Designing a minibinder against a ChrR-like cupin domain

The site on this ChrR-like cupin domain-containing protein from Planctomycetota mixes two kinds of chemistry. Nonpolar side chains on its strands and loops lie beside acidic groups and exposed backbone, so a binder has to cover greasy surface without leaving polar atoms buried and unpaired. All structures and outcomes described here are model predictions, and none comes from an experiment.

Target sequence: MYHLKLHAEKVAWAPLDFPGVSLRVLFTDPASGTMSVLTRMAPGASIPAHLHTKADETVYVLEGDFVEEGTSHGPGSFFAGKAGVPHGPHGTVGGCVVLTTFSAELDFVLV

Starting binder, a 64-residue minibinder: RRRLSDLTADTHEERVRILYELAEKYNASPALYEAIDVAEAQPPDPVVFKMLLSQLDVFVARKQ

Here is the predicted structure of the unmutated complex.
Amino acid sequence: MYHLKLHAEKVAWAPLDFPGVSLRVLFTDPASGTMSVLTRMAPGASIPAHLHTKADETVYVLEGDFVEEGTSHGPGSFFAGKAGVPHGPHGTVGGCVVLTTFSAELDFVLV
Amino acid sequence: RRRLSDLTADTHEERVRILYELAEKYNASPALYEAIDVAEAQPPDPVVFKMLLSQLDVFVARKQ
Repeated sequence: MYHLKLHAEKVAWAPLDFPGVSLRVLFTDPASGTMSVLTRMAPGASIPAHLHTKADETVYVLEGDFVEEGTSHGPGSFFAGKAGVPHGPHGTVGGCVVLTTFSAELDFVLV
Repeated sequence: RRRLSDLTADTHEERVRILYELAEKYNASPALYEAIDVAEAQPPDPVVFKMLLSQLDVFVARKQ
């Protein structure tokens, strides 16, 4: 039995302090700090290069274009990153929605 | 070095109070205030609290 069932459309978007970037928090686990979110980036939005000190990260592109290292990636693209390893900047031309998972307590350290 | 994300709080009311107090103290962006408003309207979540504190850490670091 799943302990959580929801429809993502019922979860409010909350902005991050990066223009045009918002999150929908789908799942959290206080014991581990684990978090699963939808990340929405408006057309032309970017997230500066950064690392997470504790969390491994996965990204699955659901909609639009996700620009990473100068290459555009469409729906179905998947990325994994290790805690402590810098990644980004992330961008988008037309806007995107990605599913992002974090394996531990999330922070941002800009590089 | 002390990070805002090291702060703890046991109740939703206390978490929301801390976030608004810090936002005011550091003259946070409209986006950070909106994020706190959304969290206030949602069920209590200590993981979201820590994430918002880390966003404030980034905001404060960038103002230096």

The binder's helix 2 lies along the target's loop from A14 to D17. Helix 3 crosses the target's strand residues V25, T28 and M35 and reaches the loop from E105 to L110. Every edit is to the binder, and each mutant is made from the parent sequence, meaning the best design so far.

As a variant of the parent sequence, L32E/D45G is predicted to be a far weaker binder. In the parent, L32 on helix 2 rests against the target's D17, while the loop residue D45 touches and hydrogen bonds to the target's T28. The mutant cannot be placed reliably on the target. Glutamate would bring a negative charge up to D17 and glycine has no side chain to offer T28, so either edit could be responsible.

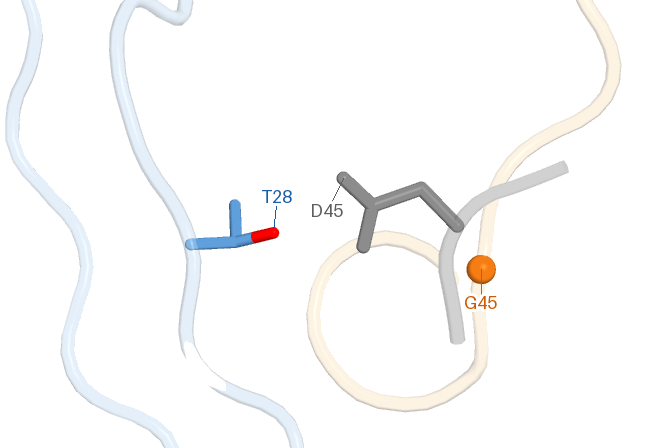
D45G is laid onto the parent's pose near the target's T28, with the old side chain in gray, the new residue in orange and target residues in blue. Each close-up shows one of several predicted models, with close polar atoms joined by dashes; the text follows the consensus of the predictions, so the two can differ.

If we introduce V47E/V48F, we can expect much looser binding. The parent's V47, early in helix 3, sits against the target's T28, P30, G33 and M35. E47 loses M35, while F48 keeps the valine's contact with the target's V25 and adds A14. The binder's K50 gains a salt bridge to the target's E105, but its P46 leaves P30 and its M51 leaves M35. A carboxylate in this largely nonpolar patch is a plausible cause, though the bulkier F48 may also shift the helix.

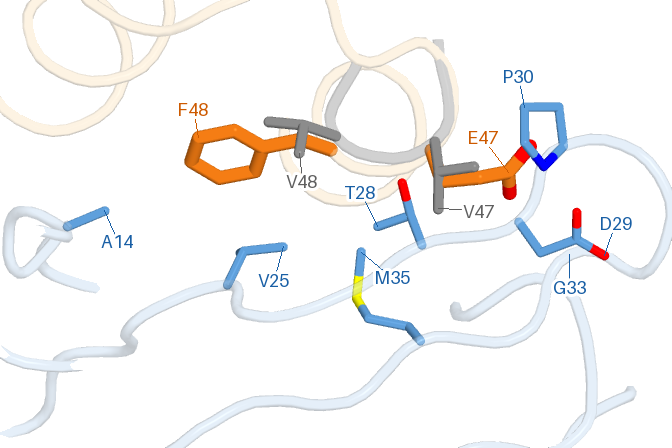
V47E and V48F are shown with the target's A14, V25, T28, P30, G33 and M35.

R3H/E34F, compared with the parent sequence, is predicted to reduce affinity sharply. The parent's loop residue R3 forms a salt bridge with the target's D107, despite lying near the positive K54 of the target, and E34 on helix 2 leans on the target's P15. No dependable binding geometry emerges for the mutant. Histidine is shorter than arginine and mostly neutral, so it probably cannot keep the bridge, but its effect is not separable from that of F34.

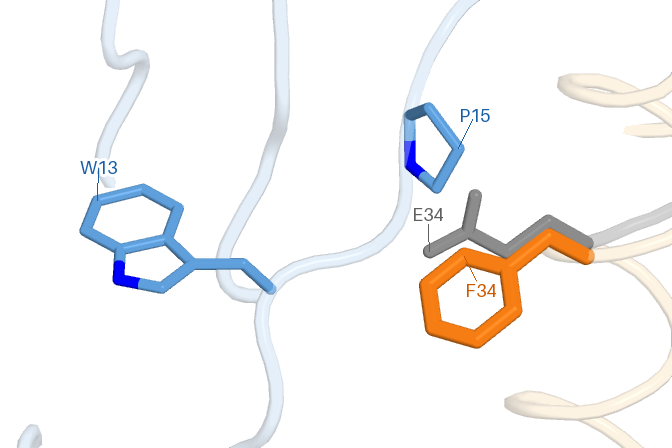
E34F is shown beside the target's W13 and P15.

Relative to the parent sequence, V47E/S54R is expected to bind far worse. The edits replace the valine that covers the target's patch around M35 and the small helix 3 serine that rests on the target's D107, and the resulting complex is too uncertain to read. Arginine might seem a natural partner for D107, but it needs much more room than serine. The poor showing of both mutants carrying E47 suggests, without proving, that this position dislikes an acid.

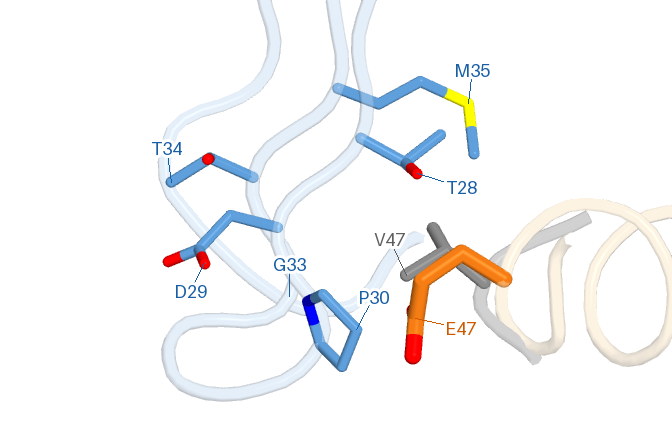
V47E is shown among the target's T28, D29, P30, G33, T34 and M35.

If the binder takes on R3Y/E34W, its engagement with the target is predicted to be severely impaired. Y3 gives up the salt bridge to the target's D107 and finds no lasting partner. W34 still lies on the target's P15, as the glutamate does. Aromatic rings often stack well on proline, but any such benefit here appears too small to offset the loss of the charged side chains.

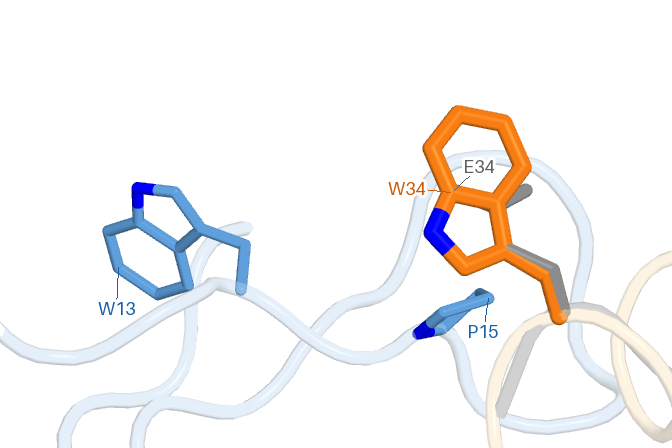
E34W is shown beside the target's W13 and P15.

As a variant of the parent sequence, L32N/F59A is computed to be a weaker binder. N32 keeps the leucine's contact with the target's D17, and position 59 on helix 3 only grazes D17 with either side chain. The binder's R62, however, comes away from the target's L110. Removing two large hydrophobic side chains may loosen the binder's own packing and let the end of helix 3 drift.

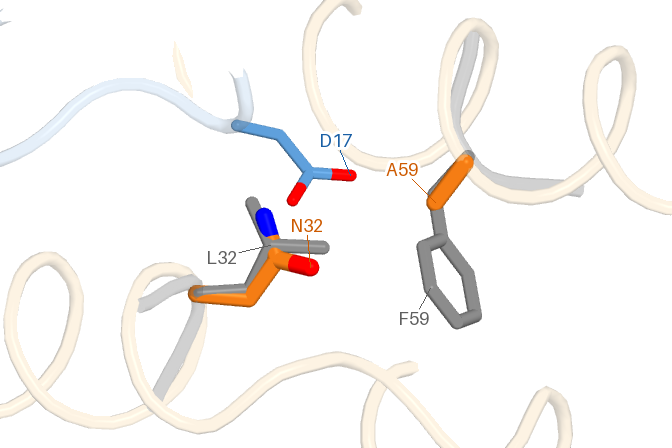
L32N and F59A are shown with the target's D17.

If we introduce P46V/F59Y, the prediction is looser binding. V46, at the start of helix 3, touches the target's P30 just as the proline does, and Y59 remains marginal to the target's D17. The neighboring V47 of the binder loses its hold on P30. Proline suits the first turn of a helix and may help position V47, although the new hydroxyl on Y59 could share the blame.

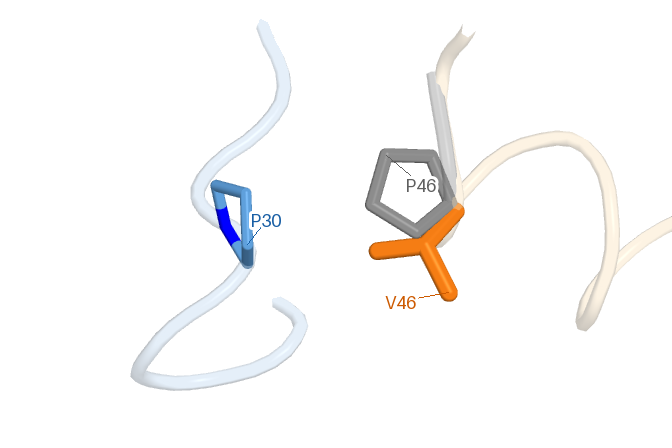
P46V is shown against the target's P30.

V47F/M51L, compared with the parent sequence, is predicted to roughly preserve affinity. F47 retains the target's T28, P30 and G33 and exchanges M35 for E105. Further along helix 3, L51 trades the methionine's contact with M35 for the target's L106 and F108, while the binder's P46 slips off P30. Gains and losses seem to balance, suggesting that this surface accepts more than one arrangement of hydrophobic side chains. The parent stays.

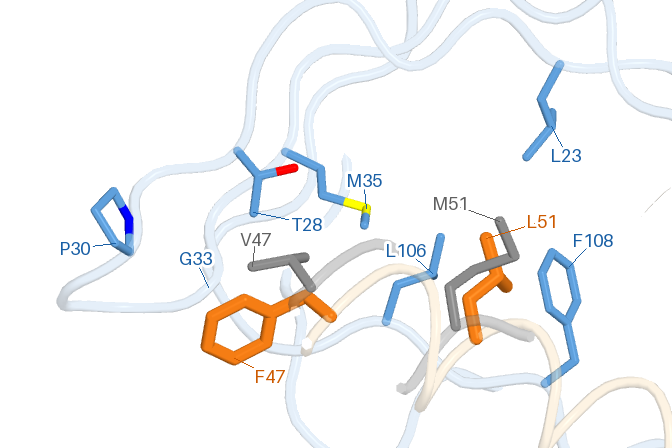
V47F and M51L are shown with the target's L23, T28, P30, G33, M35, L106 and F108.

Relative to the parent sequence, S29Y/A35Y is modelled as binding much worse. The parent's loop residue S29 hydrogen bonds to the target's D17, and A35 on helix 2 fits against the target's P15. With tyrosines at both positions, there is no trustworthy model of the complex. Small residues likely allow a close approach to this target loop, and either ring could obstruct it.

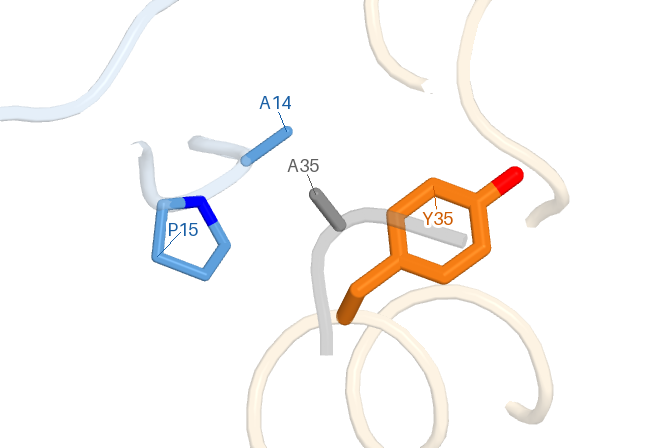
A35Y is shown with the target's A14 and P15.

If the binder takes on A31P/F59I, its engagement with the target is expected to stay about the same. P31 on helix 2 keeps the alanine's contact with the target's P15. I59 settles against the target's D17, which the phenylalanine only brushes, while the binder's L32 withdraws from it. This looks like an even exchange, and neither edit is kept.

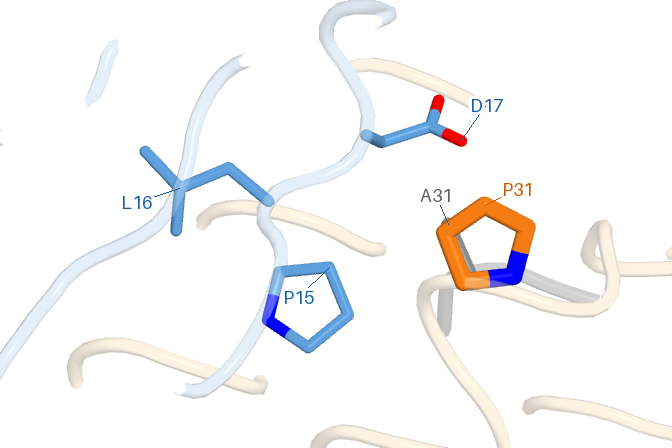
A31P is shown with the target's P15, L16 and D17.

As a variant of the parent sequence, S29T/L52I is predicted to be a stronger binder. T29 retains the serine's hydrogen bond to the target's D17 and now packs against that residue too, presumably through its added methyl group. Position 52 on helix 3 has no persistent target contact before or after. Threonine offers the visible explanation, but I52 may contribute through the binder's fold. This mutant becomes the parent sequence.

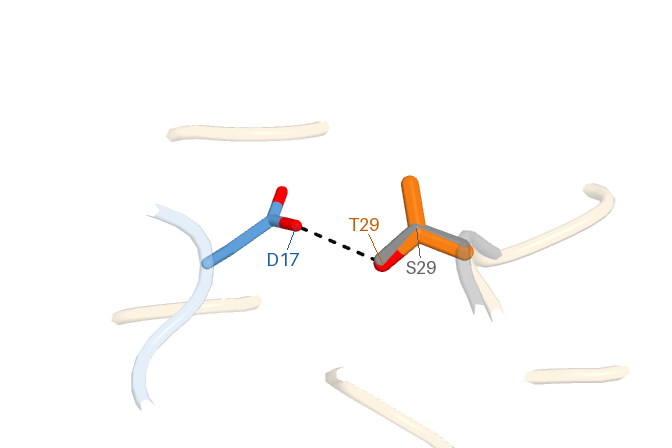
S29T is shown with the target's D17.

If we introduce A39F/Q42S, we can expect tighter binding. The contacts do not explain this: position 39 on helix 2 stays clear of the target, and shortening the loop residue Q42 only removes a glancing touch on the target's A12. Better packing within the binder is one possibility. Both edits pass into the parent sequence.

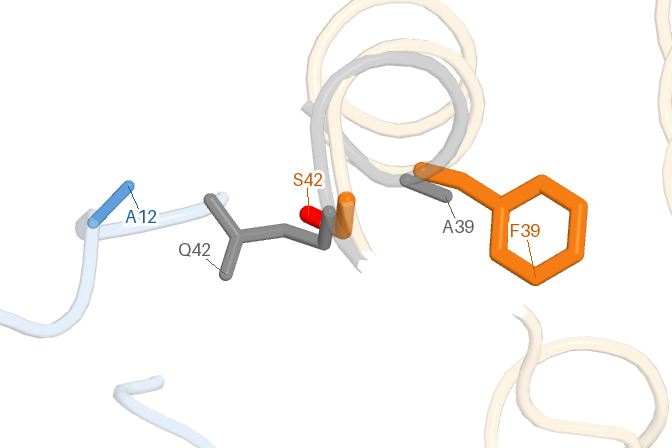
A39F and Q42S are shown with the target's A12.

T29I/Q55I, compared with the parent sequence, is predicted to reduce affinity greatly. I29 still touches the target's D17 but has no hydroxyl to bond with it. On helix 3, I55 keeps the target's L16 and adds F108, yet loses the glutamine's hydrogen bond to the D17 backbone. The binder's M51 also reaches the target's L106. The extra nonpolar contact apparently cannot pay for depriving D17 of these polar partners.

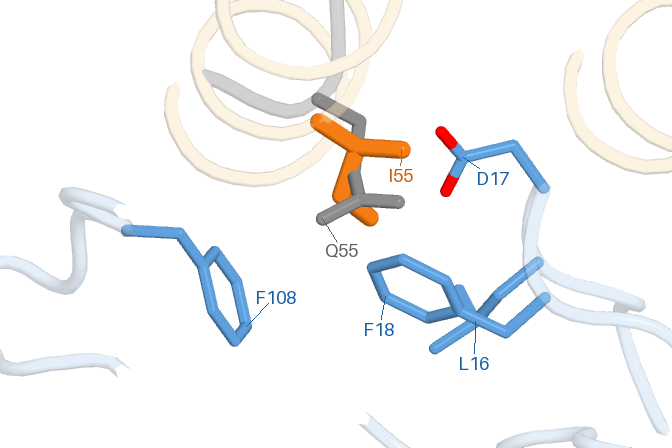
Q55I is shown with the target's L16, D17, F18 and F108.

Relative to the parent sequence, R3Y/Q55W is predicted to bind worse. Y3 again forfeits the salt bridge with the target's D107. W55 covers the target's L16 and L23, and the binder's M51 picks up L106, but the hydrogen bond to the D17 backbone is gone. Once more, added hydrophobic contact seems a poor trade for specific polar pairing. The drop is smaller than for R3Y/E34W, hinting that W34 carries a cost of its own, though the parents differ.

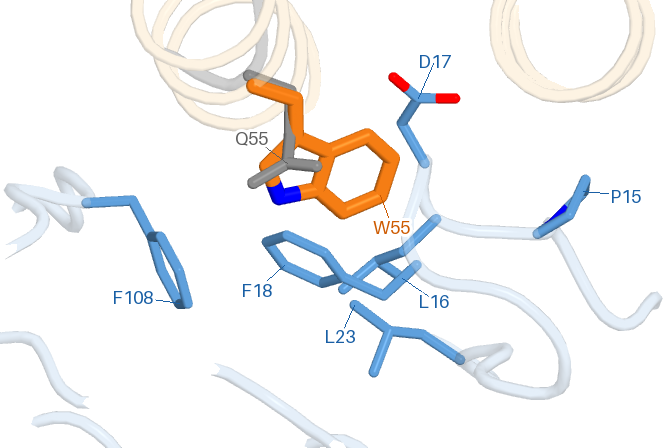
Q55W is shown with the target's P15, L16, D17, F18, L23 and F108.

If the binder takes on E34V/M51I, its engagement with the target is expected to be badly impaired. V34 stays on the target's P15. M51 in the current parent spans the target's L23 and M35, whereas I51 reaches only M35, and the binder's V47 loses the target's G33. A shorter, beta-branched side chain may fill this space poorly. The loss of E34 could matter as well, for reasons its contacts do not reveal.

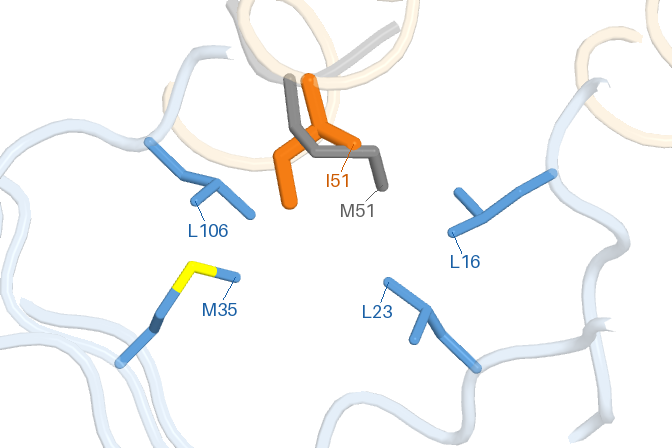
M51I is shown with the target's L16, L23, M35 and L106.

As a variant of the parent sequence, S5I/D45N is computed to be a stronger binder. The loop residue S5 hardly reaches the target's E105, but I5 lies against both E105 and D107, plausibly along their carbon atoms. N45 preserves the aspartate's contact and hydrogen bond with the target's T28 while shedding a negative charge near an acidic surface. The binder's S54 also gains a hydrogen bond to the backbone of the target's F108. Either edit may help, and both are kept.

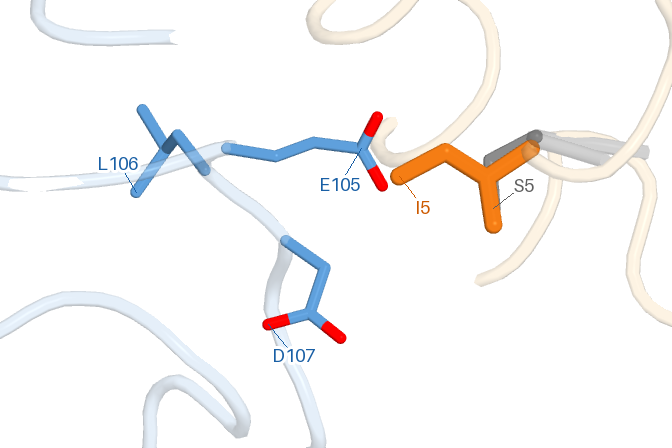
S5I is shown with the target's E105, L106 and D107.

The best design overall is therefore S5I/S29T/A39F/Q42S/D45N/L52I. It is predicted to bind far better than the starting binder, and its interface is modelled with confidence.

Final sequence: RRRLIDLTADTHEERVRILYELAEKYNATPALYEAIDVFEASPPNPVVFKMILSQLDVFVARKQ

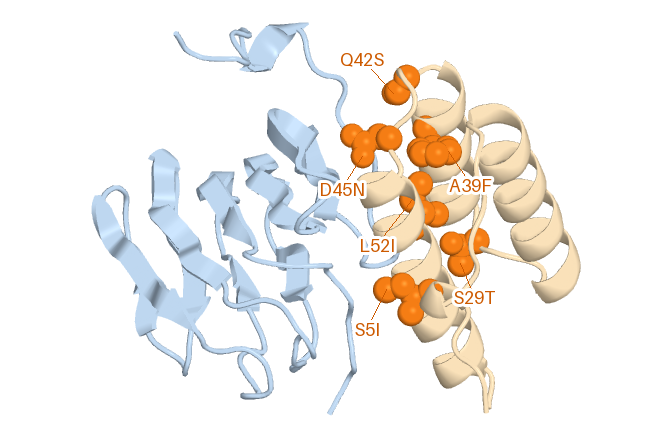
The final complex is shown with the target in pale blue, the binder in pale orange and the side chains that differ from the start as orange spheres.

The predictions favor a hydrophobic center on helix 3. The binder's P46 meets the target's P30, V47 covers the patch from T28 to M35, and V48 meets V25. A long, flexible M51 reaches the target's L16, L23, M35 and L106, while V58 and R62 cover the area around L110.

Around that center, they favor keeping polar partners. The target's D17 takes a hydrogen bond from the binder's T29 and, through its backbone, from Q55. The target's T28 pairs with N45, its F108 backbone with S54, and its D107 with the positive R3, with I5 packed alongside. On helix 2, the favored arrangement keeps compact residues at 31 and 35 and glutamate at 34 near the target's P15, with leucine at 32 beside D17.

The predictions argue against acids at binder positions 32 and 47, bulky side chains at 29, 35 and 54, isoleucine at 51, hydrophobic replacements for E34, and giving up the polar contacts of R3, T29 or Q55 for more nonpolar surface. Because every mutant carries a pair of edits, each of these single-position preferences remains an inference.